Biochemist: The target is an HTH gntR-type domain-containing protein from Prauserella, with this sequence: MAETEDKAVASQRVADDLRARIESGEFKVGDALPTRRDLAAEYGVAPNTATVAVRLLQDVGLVTIQRNAKARVRDRSADVDTSALLRATGEEVSALKVELAQAAERLAEVEKTLAELARRTTP

The starting minibinder is: SAAAAAEDDDGLSEEQIEAIMTAQRIMIIYMTVFPHMSKAEQFREGREKAREYAGEEGAEAFEDLFRDNQ

Computed backbone of the complex, before any changes:
Amino acid sequence: MAETEDKAVASQRVADDLRARIESGEFKVGDALPTRRDLAAEYGVAPNTATVAVRLLQDVGLVTIQRNAKARVRDRSADVDTSALLRATGEEVSALKVELAQAAERLAEVEKTLAELARRTTP
Amino acid sequence: SAAAAAEDDDGLSEEQIEAIMTAQRIMIIYMTVFPHMSKAEQFREGREKAREYAGEEGAEAFEDLFRDNQ
Repeated sequence: MAETEDKAVASQRVADDLRARIESGEFKVGDALPTRRDLAAEYGVAPNTATVAVRLLQDVGLVTIQRNAKARVRDRSADVDTSALLRATGEEVSALKVELAQAAERLAEVEKTLAELARRTTP
Repeated sequence: SAAAAAEDDDGLSEEQIEAIMTAQRIMIIYMTVFPHMSKAEQFREGREKAREYAGEEGAEAFEDLFRDNQ
């Protein structure tokens, strides 16, 4: 188990270590990771390197990042029901498309009426 | 005033994060496609490419990312 730290890029090394800590249970579903600046200090890297590391974890689905919030370990149990979610979401999209088409038709009718009224008010 | 006290990685915009990720991709390209360039050349060329594609934030991110891999 010889390890040559110089082979992997720093952001990937940080991401791999964080992944192992998540998989070991140090961080549970819903837990916040340390801030990127705290991670940078912990791993001895620049904050931008920690930013990349956390984004790599998000890309593979292990964490989520919310505006103005720390990254959090993602609940992956919902991935088990992906087929059902896709079907339900597809049905919802289809319904919204119908509603949007109806709204667009009504908007066009209003615009036509407004244009007619504007012509009638020209001296 | 003063108070930005070194915090807000948590407040980065999507655009800022994408600039950083662009710099990372450029760094990896130079390290993997042009491994025979000197480190100084990789640094200069990669920084300018990061600036071209992601602005000054990209260039600054490239510098940090590259230095962490030395």

Structural biologist: Every structure and every effect on binding we discuss is computed, not measured.

Biochemist: What does Ala6Leu + Glu18Arg + Asp68Gly do to the binder?

Structural biologist: Ala6 has no lasting contact, Glu18 forms a salt bridge with target Arg55, and Asp68 touches target Val45 and hydrogen-bonds to Thr49 and the Ala46 backbone. The mutant comes out far behind in the prediction, with no reliable placement. Charge repulsion from Arg55 and the loss of Asp68's bonds could both contribute.

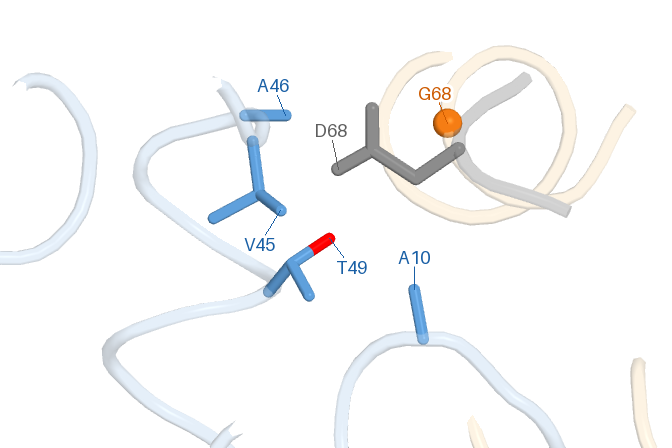
Asp68Gly beside target Val45, Ala46 and Thr49, with the old side chain gray, the new one orange and target residues blue. Here and below, any dashes link polar atoms that lie close in one sampled model; some don't hold up in repeat predictions, and the text doesn't count them.

Biochemist: And Glu7Tyr + Asp9His + Gln24Ala?

Structural biologist: In the binder's opening loop, Glu7 is free and Asp9's backbone hydrogen-bonds to target Arg36. Gln24, in helix 1, bonds to target Ser11 and touches Val52. This is a much poorer predicted binder. It shifts position, with Tyr7 against target Ile65, Gln66 and Arg67, and His9 against Val54 and Ile65. Ala24 keeps only Val52, so the new packing may not repay what is lost.

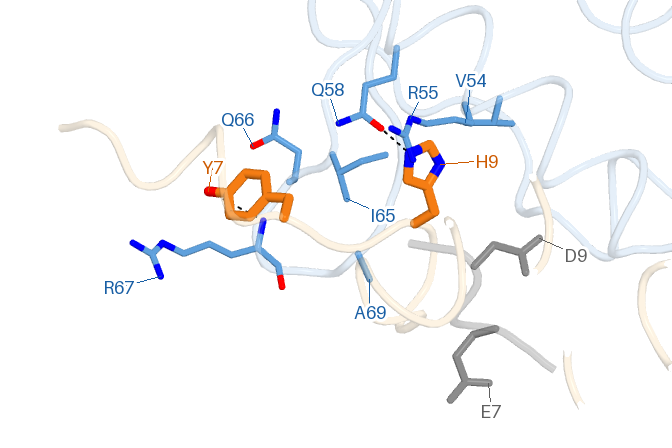
Asp9His and Glu7Tyr near target Val54, Ile65 and Arg67, with the old binder laid onto the new pose.

Biochemist: What about Ala6Asp + Asp68Ser + Asn69Phe?

Structural biologist: Besides the free Ala6 and hydrogen-bonding Asp68, this replaces Asn69 in helix 3, which touches target Val9 and bonds to the Ala10 backbone. It is predicted to diminish binding sharply, and no clear complex emerges. Serine may be too short for aspartate's bonds, and a phenyl ring cannot replace asparagine's.

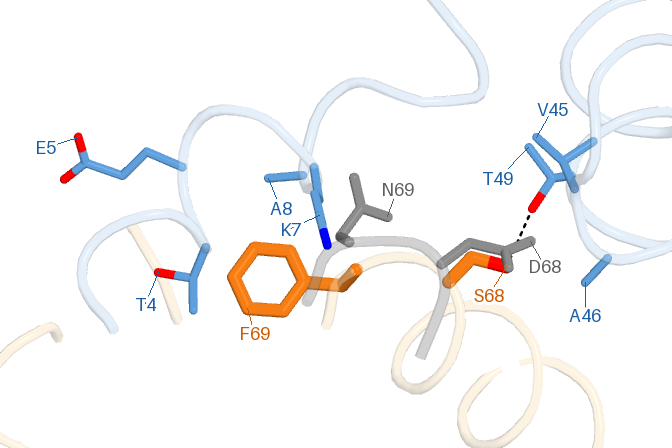
Asn69Phe and Asp68Ser with target Ala8, Val45, Ala46 and Thr49.

Biochemist: How does Thr32Lys fare?

Structural biologist: Thr32, in helix 1, has no regular partner on the target. The mutant comes out about level in the prediction and is not kept. Lys32 gains a salt bridge with target Asp6, perhaps too exposed to water to add much.

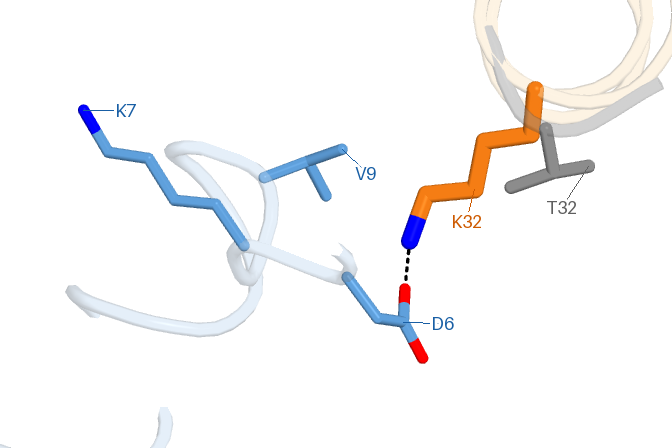
Thr32Lys near target Asp6, Lys7 and Val9.

Biochemist: And Asp10Pro + Glu60Tyr + Asp64Phe?

Structural biologist: Loop residue Asp10 rests on target Thr35. In helix 3, Glu60 grazes target Asn48, while Asp64 hydrogen-bonds to it and touches Ala46. The combination is computed to be strongly unfavorable, without a dependable pose. Two aromatic rings may crowd Asn48, though the proline could also matter.

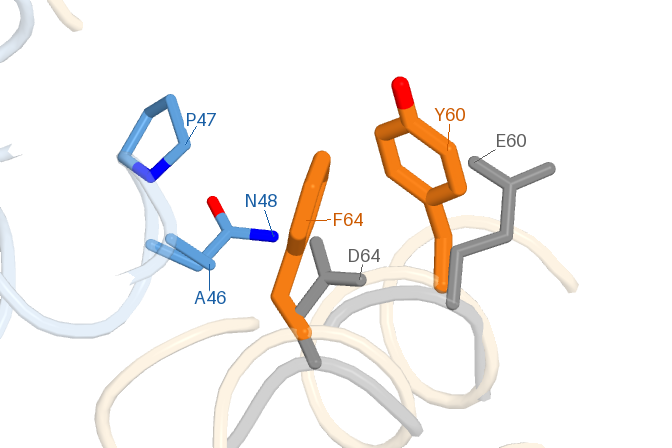
Asp64Phe and Glu60Tyr laid onto the earlier pose, beside target Ala46, Pro47 and Asn48.

Biochemist: What happens with Ala61Leu?

Structural biologist: Ala61, in helix 3, just reaches target Asn48. The mutant underperforms in silico. Leucine makes no firmer contact, while binder Asp64 loses target Ala46 and binder Leu65 loses target Val52. The added bulk probably nudges the helix away.

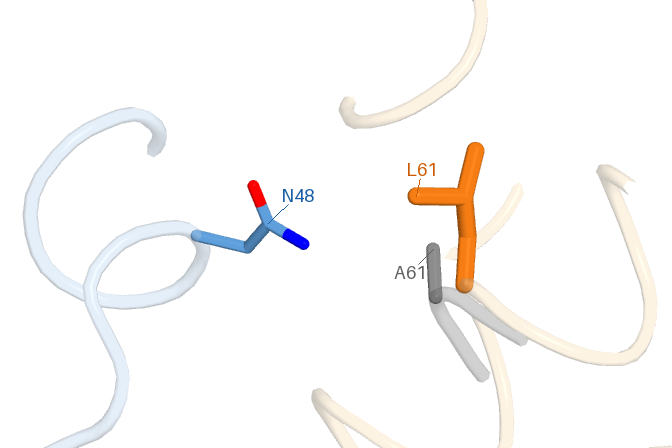
Ala61Leu beside target Asn48, with the old binder laid onto the new pose.

Biochemist: And Leu65Tyr?

Structural biologist: Leu65, also in helix 3, nestles among target Asn48, Thr49 and Val52. Tyrosine makes a far poorer predicted binder, with no convincing docking. The space likely suits leucine better than a long, rigid ring with a polar tip.

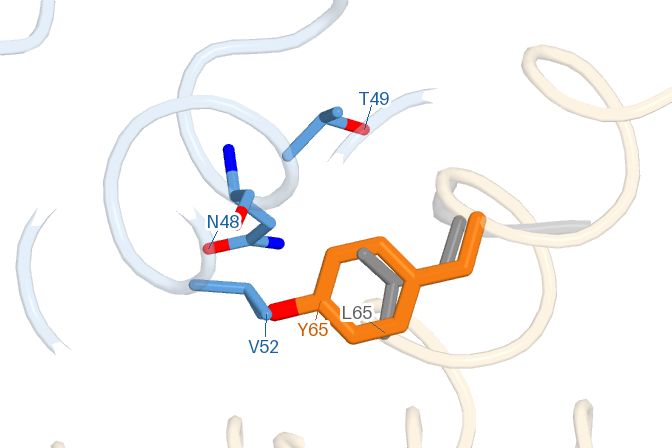
Leu65Tyr laid onto the earlier pose, among target Asn48, Thr49 and Val52.

Biochemist: What does Leu12Tyr do?

Structural biologist: Leu12, in the opening loop, only brushes target Thr51. The mutation is predicted to boost binding, and this mutant replaces the starting design as the running best. Tyr12 lies against Thr51, suggesting that the ring spans a gap leucine leaves open.

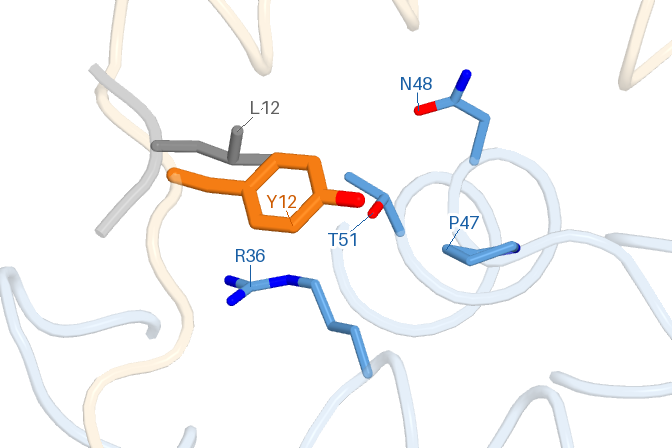
Leu12Tyr with target Arg36, Pro47, Asn48 and Thr51.

Biochemist: On that background, what about Asp9Tyr + Ile28Leu + Asp64Glu?

Structural biologist: Asp9 now grazes target Asn68, Ile28 in helix 1 grazes Val9, and Asp64 still holds Ala46 and Asn48. The mutant falls far behind in the prediction. The binder shifts, with Tyr9 on target Arg36, Val54 and Ile65, Leu28 on Val9, and Glu64 keeping aspartate's partners. As with histidine, a ring at position 9 may encourage a less favorable arrangement, but its effect is not isolated.

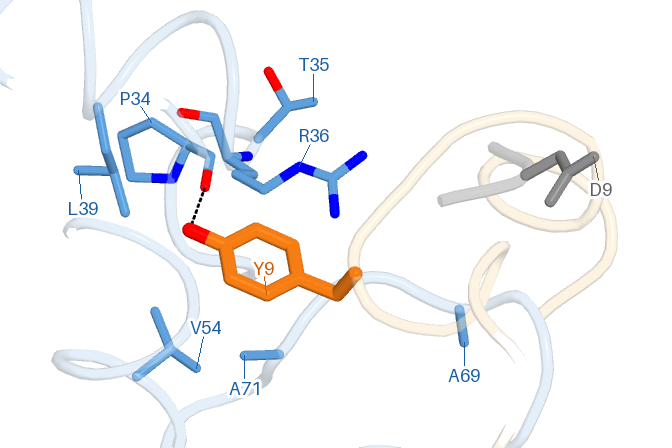
Asp9Tyr near target Arg36 and Val54, with the old binder laid onto the new pose.

Biochemist: And Glu14Asp + Glu18Arg + Ile28Met?

Structural biologist: All lie in helix 1, where Glu14 is unengaged, Glu18 pairs with target Arg55 and Ile28 skims target Val9. The mutant underperforms badly in silico. Met28 settles against Val9, but neither Asp14 nor Arg18 holds the target. Replacing a salt bridge with like charges is the likeliest cause.

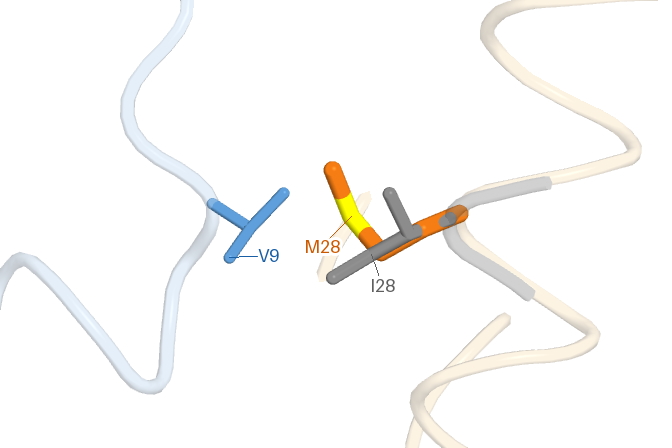
Ile28Met beside target Val9.

Biochemist: How about Ala6Glu + Asp9Pro + Gln16Met?

Structural biologist: Ala6 and helix 1's Gln16 lack stable contacts, and Asp9 lightly touches target Asn68. This mutant comes out ahead in the prediction and becomes the running best. Glu6 forms a salt bridge and a backbone hydrogen bond with target Lys70, and Met16 leans on target Arg36. Pro9 has no steady partner but may stiffen the loop, where binder Asp8 now engages target Thr35, Asn68 and Ala69. Any of the three could be responsible.

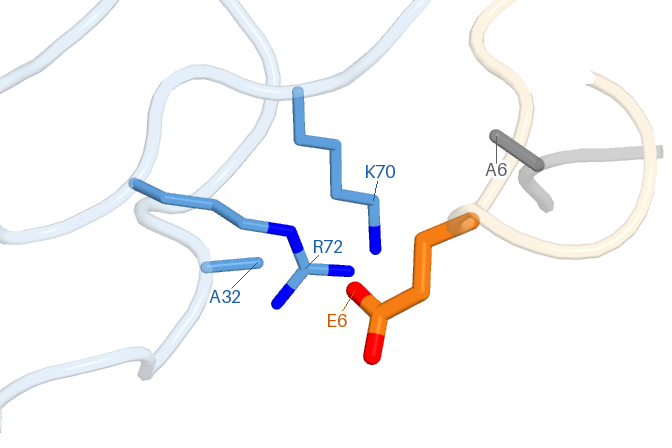
Ala6Glu near target Lys70 and Arg72, with the old binder laid onto the new pose.

Biochemist: What comes of Gln24Tyr + His36Asp + Phe66Trp?

Structural biologist: Gln24 contacts target Ser11 and Val52, while the binder's His36, in a loop, and Phe66, in helix 3, are unengaged. Predicted binding is about unchanged, so the running best stays. Asp36 and Trp66 add no contacts. Tyr24 trades the Ser11 bond for packing across target Val9, Val52 and Leu56, possibly an even exchange.

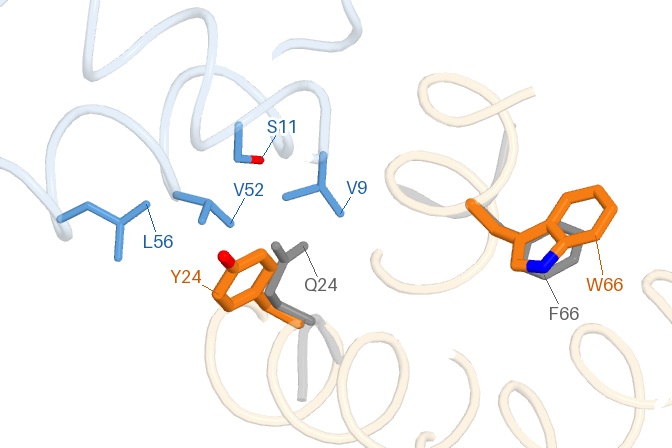
Gln24Tyr and Phe66Trp with target Val9, Ser11, Val52 and Leu56.

Biochemist: And Ser13Tyr + Gln24Ile + Asp64Asn?

Structural biologist: Loop residue Ser13 brushes target Arg67, while Gln24 and Asp64 hydrogen-bond to target Ser11 and Asn48, respectively. The set is computed to be highly unfavorable, leaving no trustworthy pose. Isoleucine offers neither glutamine's bond nor tyrosine's reach, which may contribute, but the other mutations could matter as much.

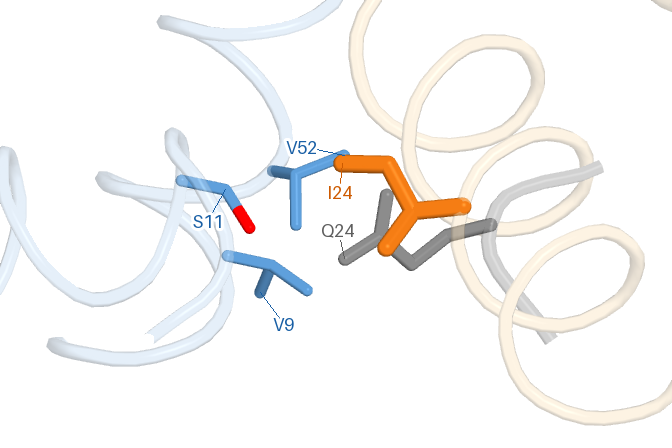
Gln24Ile laid onto the earlier pose, near target Val9, Ser11 and Val52.

Biochemist: What about Ala5Leu + Tyr12Ser + Glu18Arg?

Structural biologist: Ala5 skims target Arg72, and Glu18 pairs with Arg55. Tyr12 by now lies against target Arg36, Thr51, Val54 and Ile65, with a backbone bond to Asn68. The mutant is a much poorer predicted binder. Leu5 and Arg18 hold nothing, Ser12 hardly reaches target Arg67, and binder Met16 loses Arg36, although binder Asp8 gains it. Losing both the ring and Glu18's salt bridge plausibly explains the drop.

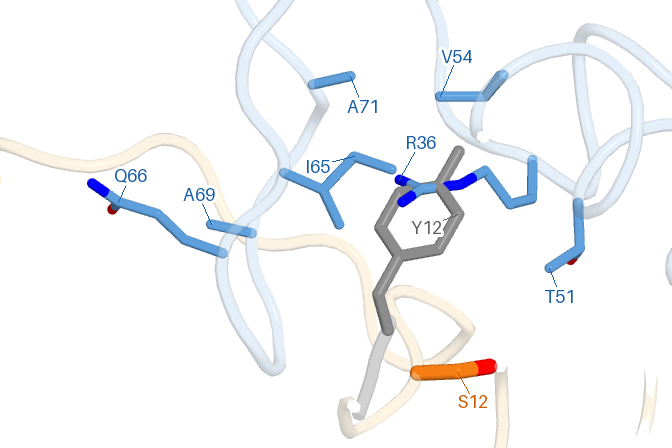
Tyr12Ser with target Arg36, Thr51, Val54 and Ile65.

Biochemist: And Arg44Ala?

Structural biologist: Arg44, in helix 2, has no lasting target contact. The mutation is roughly neutral in silico and is not carried forward. Alanine also stays off the target, and a new contact between binder Glu6 and target Arg72 makes no evident difference.

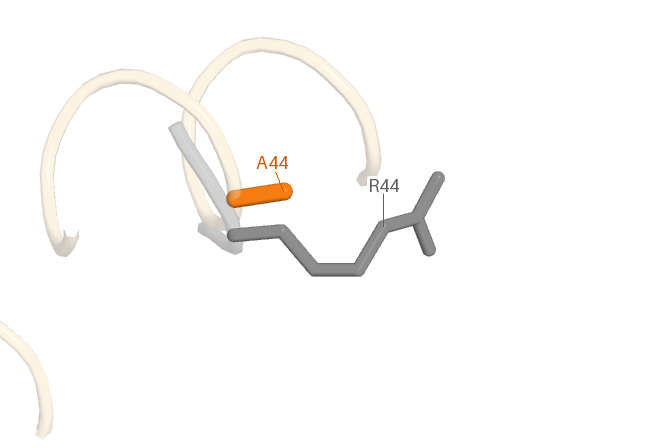
Arg44Ala, with no target residue close enough to draw.

Biochemist: How does Ala5Asn + Gly11Leu + Ile17Val fare?

Structural biologist: In the loop, Ala5 and Gly11 graze target Arg72 and Asn68, respectively. Ile17, in helix 1, touches target Arg55 and Ile65. The mutant outperforms the running best in silico and takes its place. Asn5 is free, Val17 keeps Arg55, and Leu11 covers target Asn68, Ala69 and Lys70. Binder Asp8 lets go, while Pro9's backbone bonds to target Arg36 and Asp10 meets target Thr35. Leucine may supply packing that glycine cannot, though it is not tested alone.

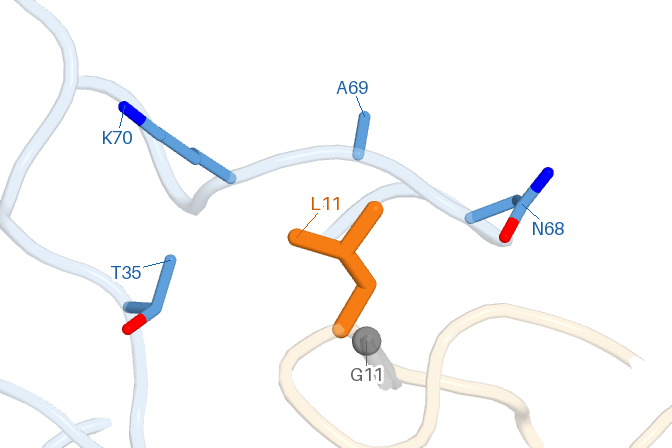
Gly11Leu beside target Thr35, Asn68, Ala69 and Lys70.

Biochemist: And Val17Phe?

Structural biologist: Val17 sits against target Arg55. Phenylalanine is predicted to diminish binding greatly. It touches target Thr51 and Ile65 as well as Arg55, so the contacts alone do not explain the result. The ring may be too bulky for a site that accommodates valine or isoleucine.

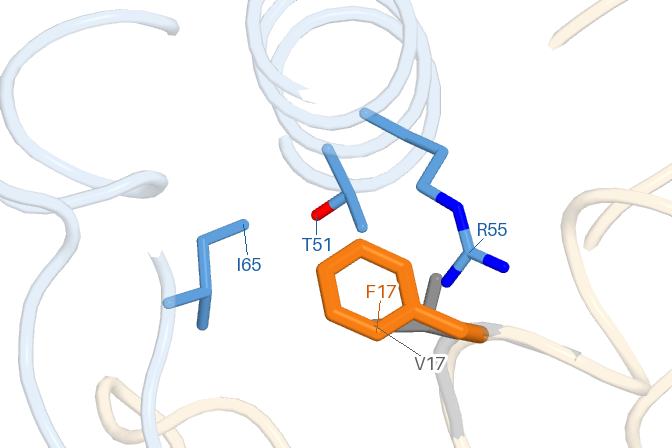
Val17Phe among target Thr51, Arg55 and Ile65.

Biochemist: Which design is best overall?

Structural biologist: The one carrying Ala5Asn + Ala6Glu + Asp9Pro + Gly11Leu + Leu12Tyr + Gln16Met + Ile17Val, which comes out far ahead of the start in the prediction. Its sequence is: SAAANEEDPDLYSEEMVEAIMTAQRIMIIYMTVFPHMSKAEQFREGREKAREYAGEEGAEAFEDLFRDNQ

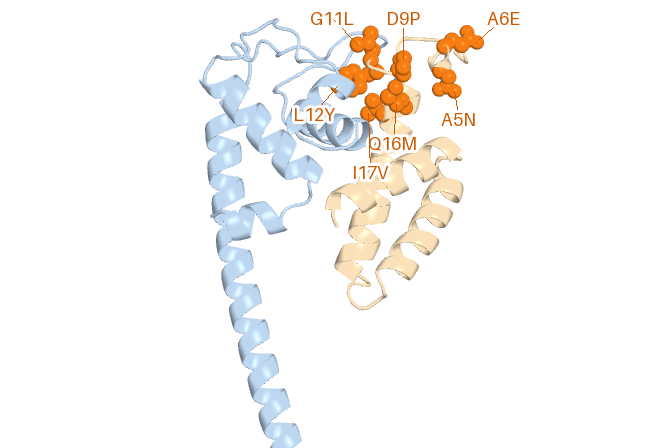
The final complex, with the target pale blue, the binder pale orange and side chains that differ from the start as orange spheres.

Biochemist: So what does this target want from a binder?

Structural biologist: The predictions favor an interface built from the opening loop and helices 1 and 3. In the loop, they favor tyrosine at position 12, against target Arg36, Thr51 and Ile65, the only gain traced to a single mutation. Glu6, Pro9 and hydrophobic Leu11 are supported only in combinations, as is nearby Met16.

In helix 1, they favor a compact aliphatic residue at 17 and an acid at 18 near target Arg55, although that salt bridge is not among the final model's steady contacts. Binder Ile20 and Met21, never varied, supply hydrophobic packing around target Thr51 and Val52, and position 24 appears to accept glutamine or tyrosine. In helix 3, the preference is for small Ala61, aliphatic Leu65, and hydrogen-bonding Asp64, Asp68 and Asn69.

They disfavor extra bulk at binder positions 17, 61 and 65. Less certainly, because the mutations come in groups, they also disfavor arginine at 18, rings at 9 and replacing helix 3's hydrogen-bonding residues. Added contacts alone do not ensure better predicted binding.